# Redesigning a nanobody against a DM2 domain-containing protein

The target, a DM2 domain-containing protein from Marchantiales: MVLPAVKAAAAAAAKAAKKAAPKVPKAPGAVGSHGLTKAFTVSPALKKFVGTAEISRTETMKKLWAYIKDKNLQDPMAKREIVCDETLKQLFPEKERINFLEIPRLLSAHFPKKGQS

The starting nanobody, numbered sequentially like the target: QVQLVESGGGLVQAGGSLRLSCAASRSISKIQIMGWYRQAPGKQRELVADISDDGSTKYADSVKGRFTIARDNAKNTAYLQMNSLKPEDTAVYYCNAMVEDPYMYGLWGQGTQVTVSS

Backbone model:
Amino acid sequence: MVLPAVKAAAAAAAKAAKKAAPKVPKAPGAVGSHGLTKAFTVSPALKKFVGTAEISRTETMKKLWAYIKDKNLQDPMAKREIVCDETLKQLFPEKERINFLEIPRLLSAHFPKKGQS
Amino acid sequence: QVQLVESGGGLVQAGGSLRLSCAASRSISKIQIMGWYRQAPGKQRELVADISDDGSTKYADSVKGRFTIARDNAKNTAYLQMNSLKPEDTAVYYCNAMVEDPYMYGLWGQGTQVTVSS
Repeated sequence: MVLPAVKAAAAAAAKAAKKAAPKVPKAPGAVGSHGLTKAFTVSPALKKFVGTAEISRTETMKKLWAYIKDKNLQDPMAKREIVCDETLKQLFPEKERINFLEIPRLLSAHFPKKGQS
Repeated sequence: QVQLVESGGGLVQAGGSLRLSCAASRSISKIQIMGWYRQAPGKQRELVADISDDGSTKYADSVKGRFTIARDNAKNTAYLQMNSLKPEDTAVYYCNAMVEDPYMYGLWGQGTQVTVSS
């Protein structure tokens, strides 16, 4: 059946594309992302921002987005971009602006690395 | 969670046209941005075109005047009309959406091969 085979091929391509997905990290809460909801002891800078010594990546993203909205830091002319204020510069040193898609990667500096105490 | 389903790729001769589609798997009211990135072999992924929920658009310089992005909010679908295609446009094209639910995050489509022969 041409139509069923086309639909099946599209589904297979979707799964293959996920495996070949670009190096841009998936959003928190994506299926297959173990550890995104697990709390970790975080850096002093992130502790100051979120108000607790232990927090998950998912909860951090929620707090970060709430802050970005509250301070209107999303650039209205380039909505993927966040204009860092002094508070965000403490989390993201030497960054005047960040692209929203790189935030999960940038946050990794504040979480324990594999094999780190 | 929303999934993005892409279609419309394929093989086309230089000078030809293709139309890519990217549809959200269900209706959601909070897709702020939809667009396409592309990645050619051995190259970094690059932005091709974006369209925001307010209708504003952004294009890579290399595609301006040849590509047009549009969005049907009722269907949670974006379209990329690609005209005057060149061999340099050959790449895997990945749909991306920025969704706020309840916080902002990105979703990626599976990727669609576009091949432009001379």

Every structure and outcome here is computed, and none is measured.

## Round 1

In the nanobody's CDR3, Met104 to Val and Tyr105 to Phe are together predicted to destabilize the complex. Met104 originally rests against the target's Trp65 and Phe100, while Tyr105 only grazes Phe100. Valine may be too short to replace methionine in this arrangement, but the variant has no reliable pose to confirm that.

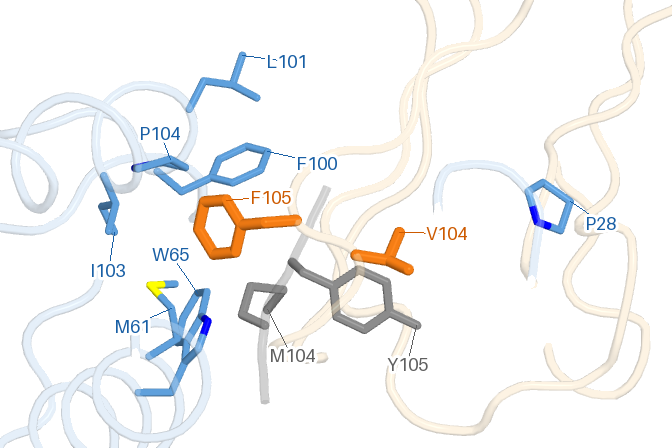
Met104 to Val and Tyr105 to Phe (old side chains gray, new orange), with target Trp65 and Phe100 in blue. Here and below, any dashes link polar atoms that lie close in one sampled model; only those that persist from model to model count as bonds in the text.

## Round 2

Three CDR3 substitutions, Met98 to Phe, Tyr103 to Phe and Tyr105 to Glu, lower predicted stability. Met98 ordinarily touches target Arg80 and Phe100, and Tyr103 lies along a target helix at Thr58, Met61 and Lys62. A rigid ring at 98 or a charge at 105 could be awkward, though the variant's placement is uncertain.

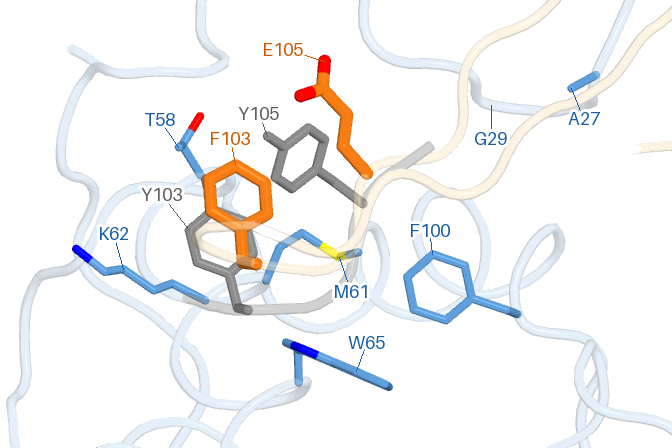
Tyr103 to Phe and Tyr105 to Glu, with target Met61, Lys62 and Phe100.

## Round 3

Tyr105 to Phe alone leaves predicted stability about the same, so the starting design remains the current lead. The pose shifts, but either ring merely brushes target Phe100. The hydroxyl seems dispensable, which implicates Val104, alone or in combination, in round 1.

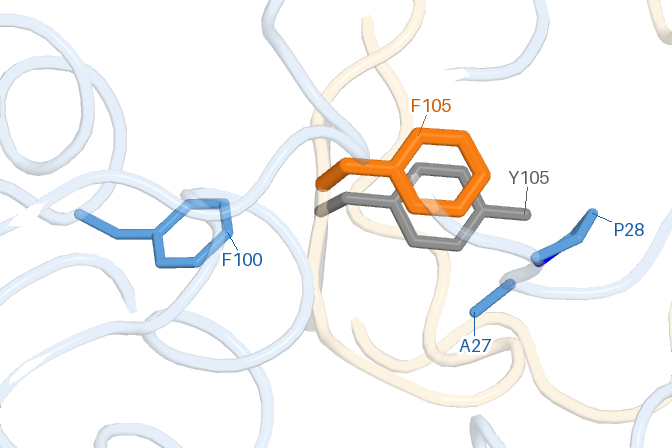
Tyr105 to Phe, with target Pro28 and Phe100.

## Round 4

Pro102 to Ile, Tyr103 to Phe and Met104 to Ile are predicted to destabilize the complex. Pro102 has no steady partner, but its two neighbors cover target residues including Met61, Trp65 and Phe100. Replacing a constrained proline and adding branched side chains may reshape CDR3; no dependable pose emerges.

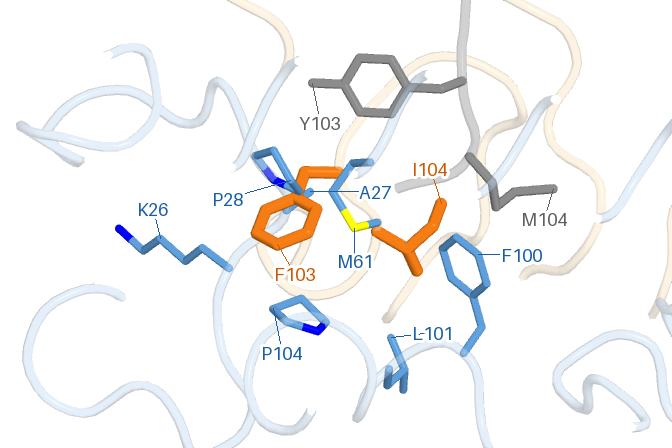
Tyr103 to Phe and Met104 to Ile, overlaid on the earlier pose with target Met61 and Phe100.

## Round 5

With Tyr103 to Asn alone, the modelled complex is destabilized. The nanobody can no longer be placed with confidence. Small, polar asparagine probably cannot replace the broad ring lying against target Thr58, Met61 and Lys62.

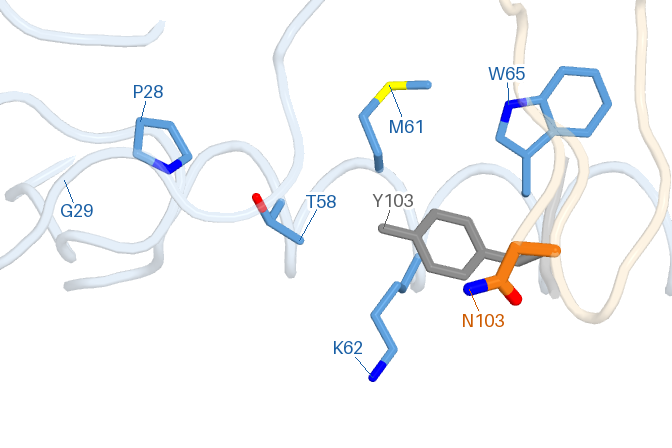
Tyr103 to Asn, with target Thr58, Met61 and Lys62.

## Round 6

Pro102 to Gln, Tyr105 to Phe and Gly106 to Ala are predicted to stabilize the complex, and all three enter the current lead.

Two CDR3 positions that lacked steady contacts now have them. Gln102 lies against target Lys62 and hydrogen-bonds to it, while Ala106 brings a methyl group to target Phe100. Phe105 stays peripheral. The pose shifts, and nanobody Asp50 loses its packing against target Arg80. Given round 3, Gln102 and Ala106 are the likelier contributors, though neither is tested alone.

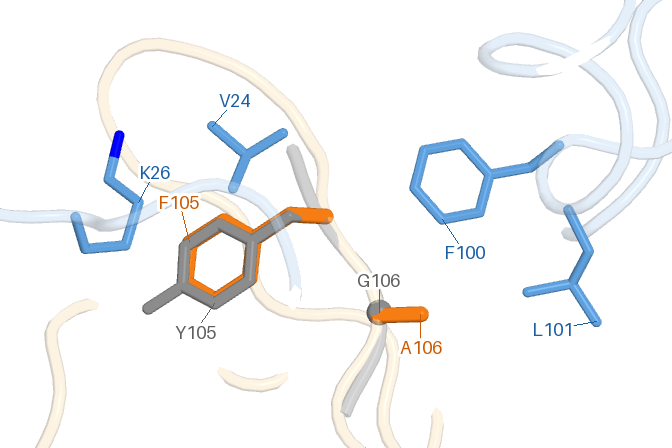
Tyr105 to Phe and Gly106 to Ala, with target Phe100 and Leu101 and the old nanobody overlaid on the new pose.

## Round 7

A large predicted destabilization follows Asn96 to Asp, Asp101 to His and Tyr103 to Asp in CDR3. In the current lead, Asn96 hydrogen-bonds to target Arg80, Asp101 has no steady partner, and Tyr103 now also reaches target Trp65. A carboxylate may suit that ring's partly nonpolar site poorly, but the variant has no trustworthy pose and the causes cannot be separated.

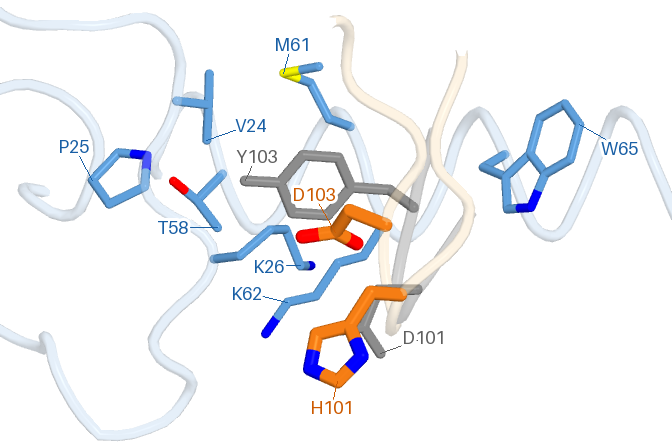
Asp101 to His and Tyr103 to Asp, overlaid on the earlier pose with target Met61, Lys62 and Trp65.

## Round 8

Ile33 to Phe in CDR1, Ser52 to Trp in CDR2 and Tyr103 to His are predicted to destabilize the complex strongly. Ile33 normally contacts the target's loop residues Lys79 and Arg80, and Ser52 skims Lys79. Two bulky rings might crowd this loop, while histidine offers less nonpolar surface at 103. The variant's position is unresolved.

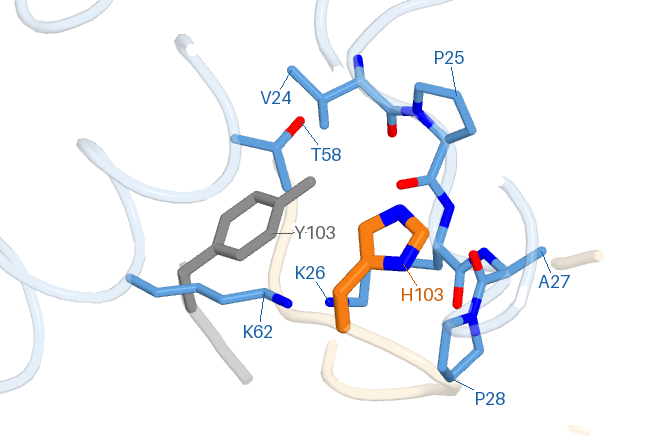
Tyr103 to His, overlaid on the earlier pose with target Thr58 and Lys62.

## Round 9

Predicted stability falls with Tyr103 to Arg and Phe105 to Tyr. In a shifted pose, Arg103 retains target Met61 and Lys62 but loses Thr58 and Trp65. Position 105 still hardly meets target Phe100, so losing the ring at 103 is the more plausible cause.

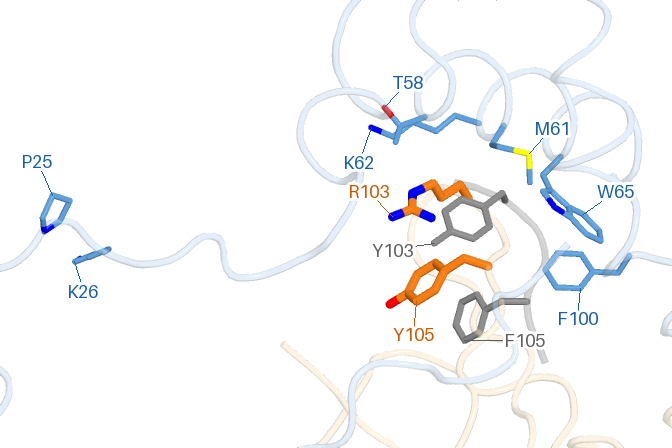
Tyr103 to Arg and Phe105 to Tyr, with target Met61, Lys62, Trp65 and Phe100.

## Round 10

Asp54 to Tyr in CDR2, with Glu100 to His and Asp101 to Gly in CDR3, is predicted to destabilize the complex. As the pose shifts, Tyr54 touches target Lys79 but cannot keep aspartate's salt bridge. His100 gives up glutamate's salt bridge to target Lys69, along with its hydrogen bond and packing with Trp65. These lysines appear to favor acidic partners.

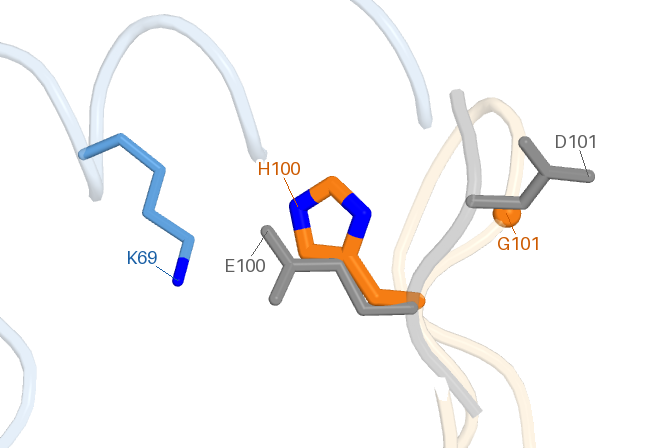
Glu100 to His and Asp101 to Gly, with target Lys69 and the old nanobody overlaid on the new pose.

## Round 11

Ile33 to Val and Asp54 to Glu stabilize the modelled complex, and both join the current lead. The smaller Val33 keeps target Arg80 but releases Lys79, while the longer Glu54 preserves the salt bridge to Lys79. The pose adjusts: nanobody Met98 gains contact with that lysine, and framework Tyr37 loses contact with target Arg80. The pair may fit this basic loop better while conserving charge.

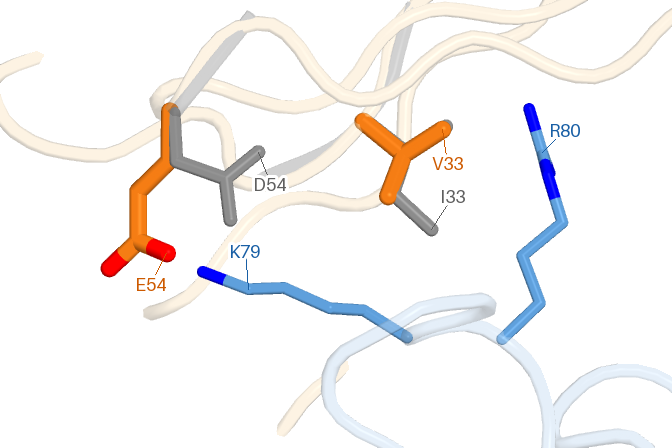
Ile33 to Val and Asp54 to Glu, with target Lys79 and Arg80 and the old nanobody overlaid on the new pose.

## Round 12

Gln32 to Gly in CDR1 and Phe105 to Gly sharply reduce predicted stability. Glycine cannot supply Gln32's side-chain hydrogen bond to target Gln74. Although Phe105 makes little contact, two new glycines could also loosen the loops. No convincing pose is found.

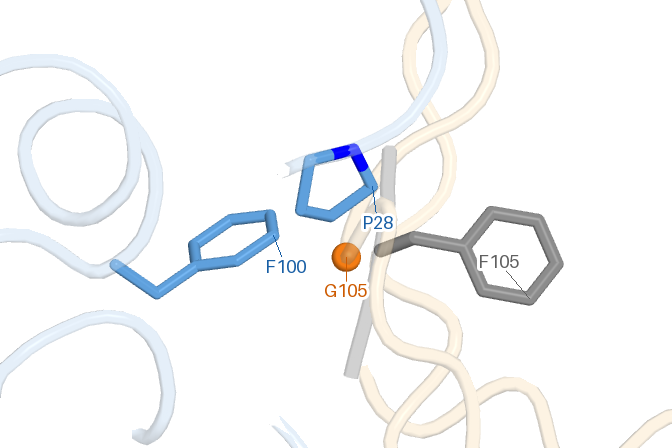
Phe105 to Gly, overlaid on the earlier pose with target Pro28 and Phe100.

## Round 13

By itself, Gln32 to Leu is predicted to destabilize the complex. Leucine is similar in size but has no amide, and it scarcely reaches target Gln74. In the shifted pose, nanobody Met104 gains target Phe100 while Met98 loses target Trp65. The missing hydrogen bond is the simplest explanation.

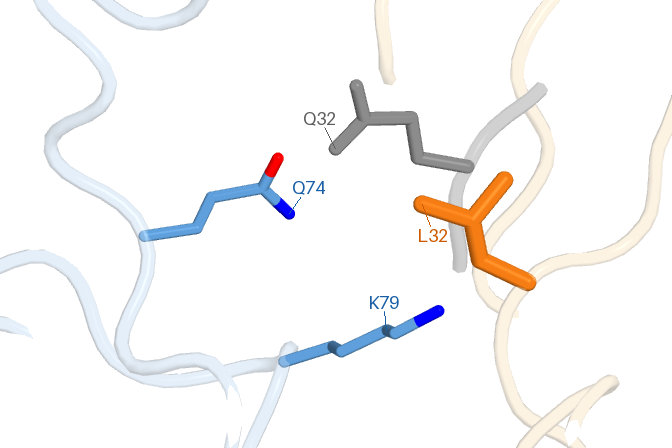
Gln32 to Leu, with target Gln74 and Lys79.

## Round 14

For Ser52 to Glu, Glu100 to Gln and Tyr103 to Ser, the prediction is strong destabilization. Glu52 gains packing and a backbone hydrogen bond at target Lys79. However, Gln100 loses the salt bridge to target Lys69, and Ser103 keeps only target Lys62. The nanobody shifts, gaining packing at Asp50 and Met104 but losing some at Met98, Gln102 and Ala106. The CDR3 losses apparently outweigh the gains.

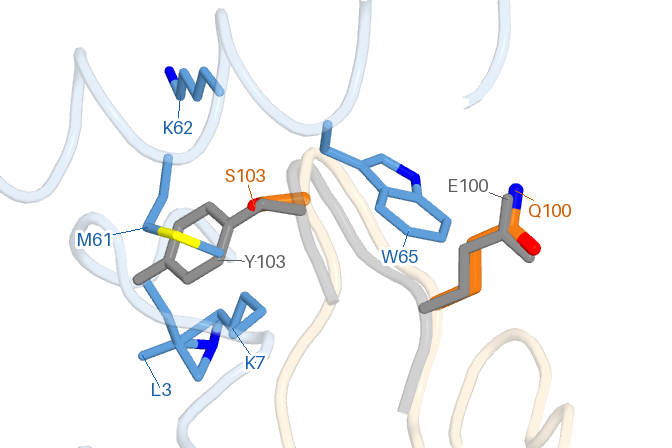
Glu100 to Gln and Tyr103 to Ser, with target Met61, Lys62 and Trp65 and the old nanobody overlaid on the new pose.

## Round 15

Met104 to Ile and Phe105 to Gln make little predicted difference and are not kept. In the current lead, Met104 packs only against target Trp65. Ile104 adds Phe100, but the pose moves and nanobody Met98 loses Trp65, perhaps offsetting that gain. Gln105 remains at the edge of the interface.

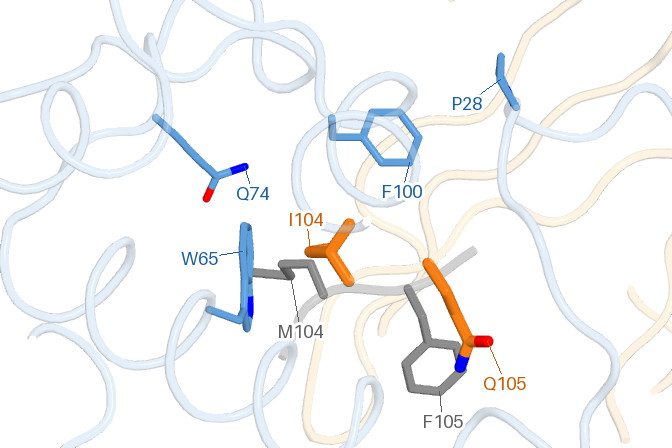
Met104 to Ile and Phe105 to Gln, with target Trp65 and Phe100.

## Round 16

Met104 to Val alone is predicted to stabilize the complex and is carried forward. Compact, nonpolar valine meets both target rings, Trp65 and Phe100, as the pose shifts and nanobody Met98 leaves Trp65. Isoleucine makes the same contacts in round 15, alongside Gln105, so contacts alone do not explain the difference. Val104 with Phe105 is unfavorable in round 1, suggesting that its benefit depends on the other substitutions adopted since.

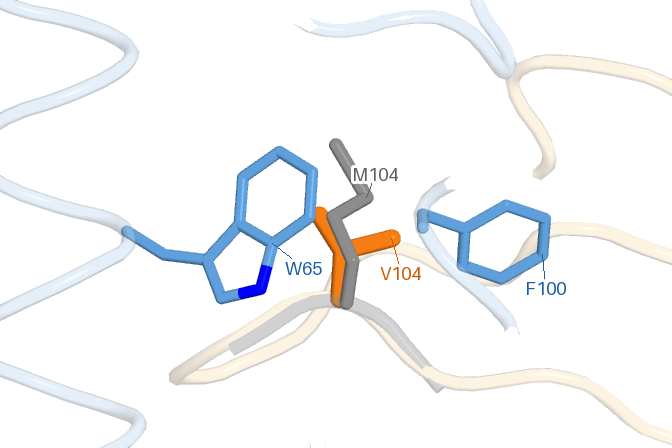
Met104 to Val, with target Trp65 and Phe100 and the old nanobody overlaid on the new pose.

## The resulting design

Round 16 gives the best design overall: QVQLVESGGGLVQAGGSLRLSCAASRSISKIQVMGWYRQAPGKQRELVADISDEGSTKYADSVKGRFTIARDNAKNTAYLQMNSLKPEDTAVYYCNAMVEDQYVFALWGQGTQVTVSS

It carries Ile33 to Val, Asp54 to Glu, Pro102 to Gln, Met104 to Val, Tyr105 to Phe and Gly106 to Ala. Its complex is confidently modelled and predicted to be far more stable than the starting one.

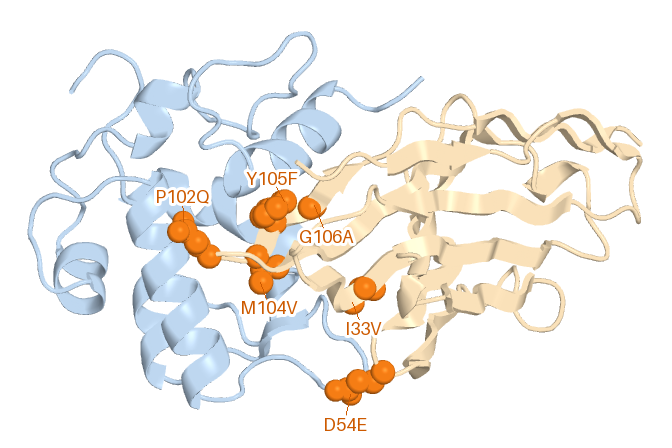
The final complex, with the target pale blue, the nanobody pale orange and changed side chains as orange spheres.

## What this target wants

Around the target's basic residues, the predictions favor acidic partners: nanobody Asp50 for Arg80, Asp53 and Glu54 for Lys79, and Glu100 for Lys69. Amides at nanobody positions 32, 96 and 102 supply hydrogen bonds to target Gln74, Arg80 and Lys62, respectively.

They also favor tyrosine at 103 along the target helix from Thr58 to Trp65 and, in the final setting, compact nonpolar side chains at 104 and 106 against target Phe100. Nanobody Val33 and Met98 cover target Arg80, while framework Trp108 meets target Leu101. Position 105 appears more tolerant.

The predictions argue against replacing Gln32 or Tyr103 and, on evidence from combined substitutions only, against removing the salt-bridging acids, placing bulky rings at 33 and 52, or adding glycines to the loops.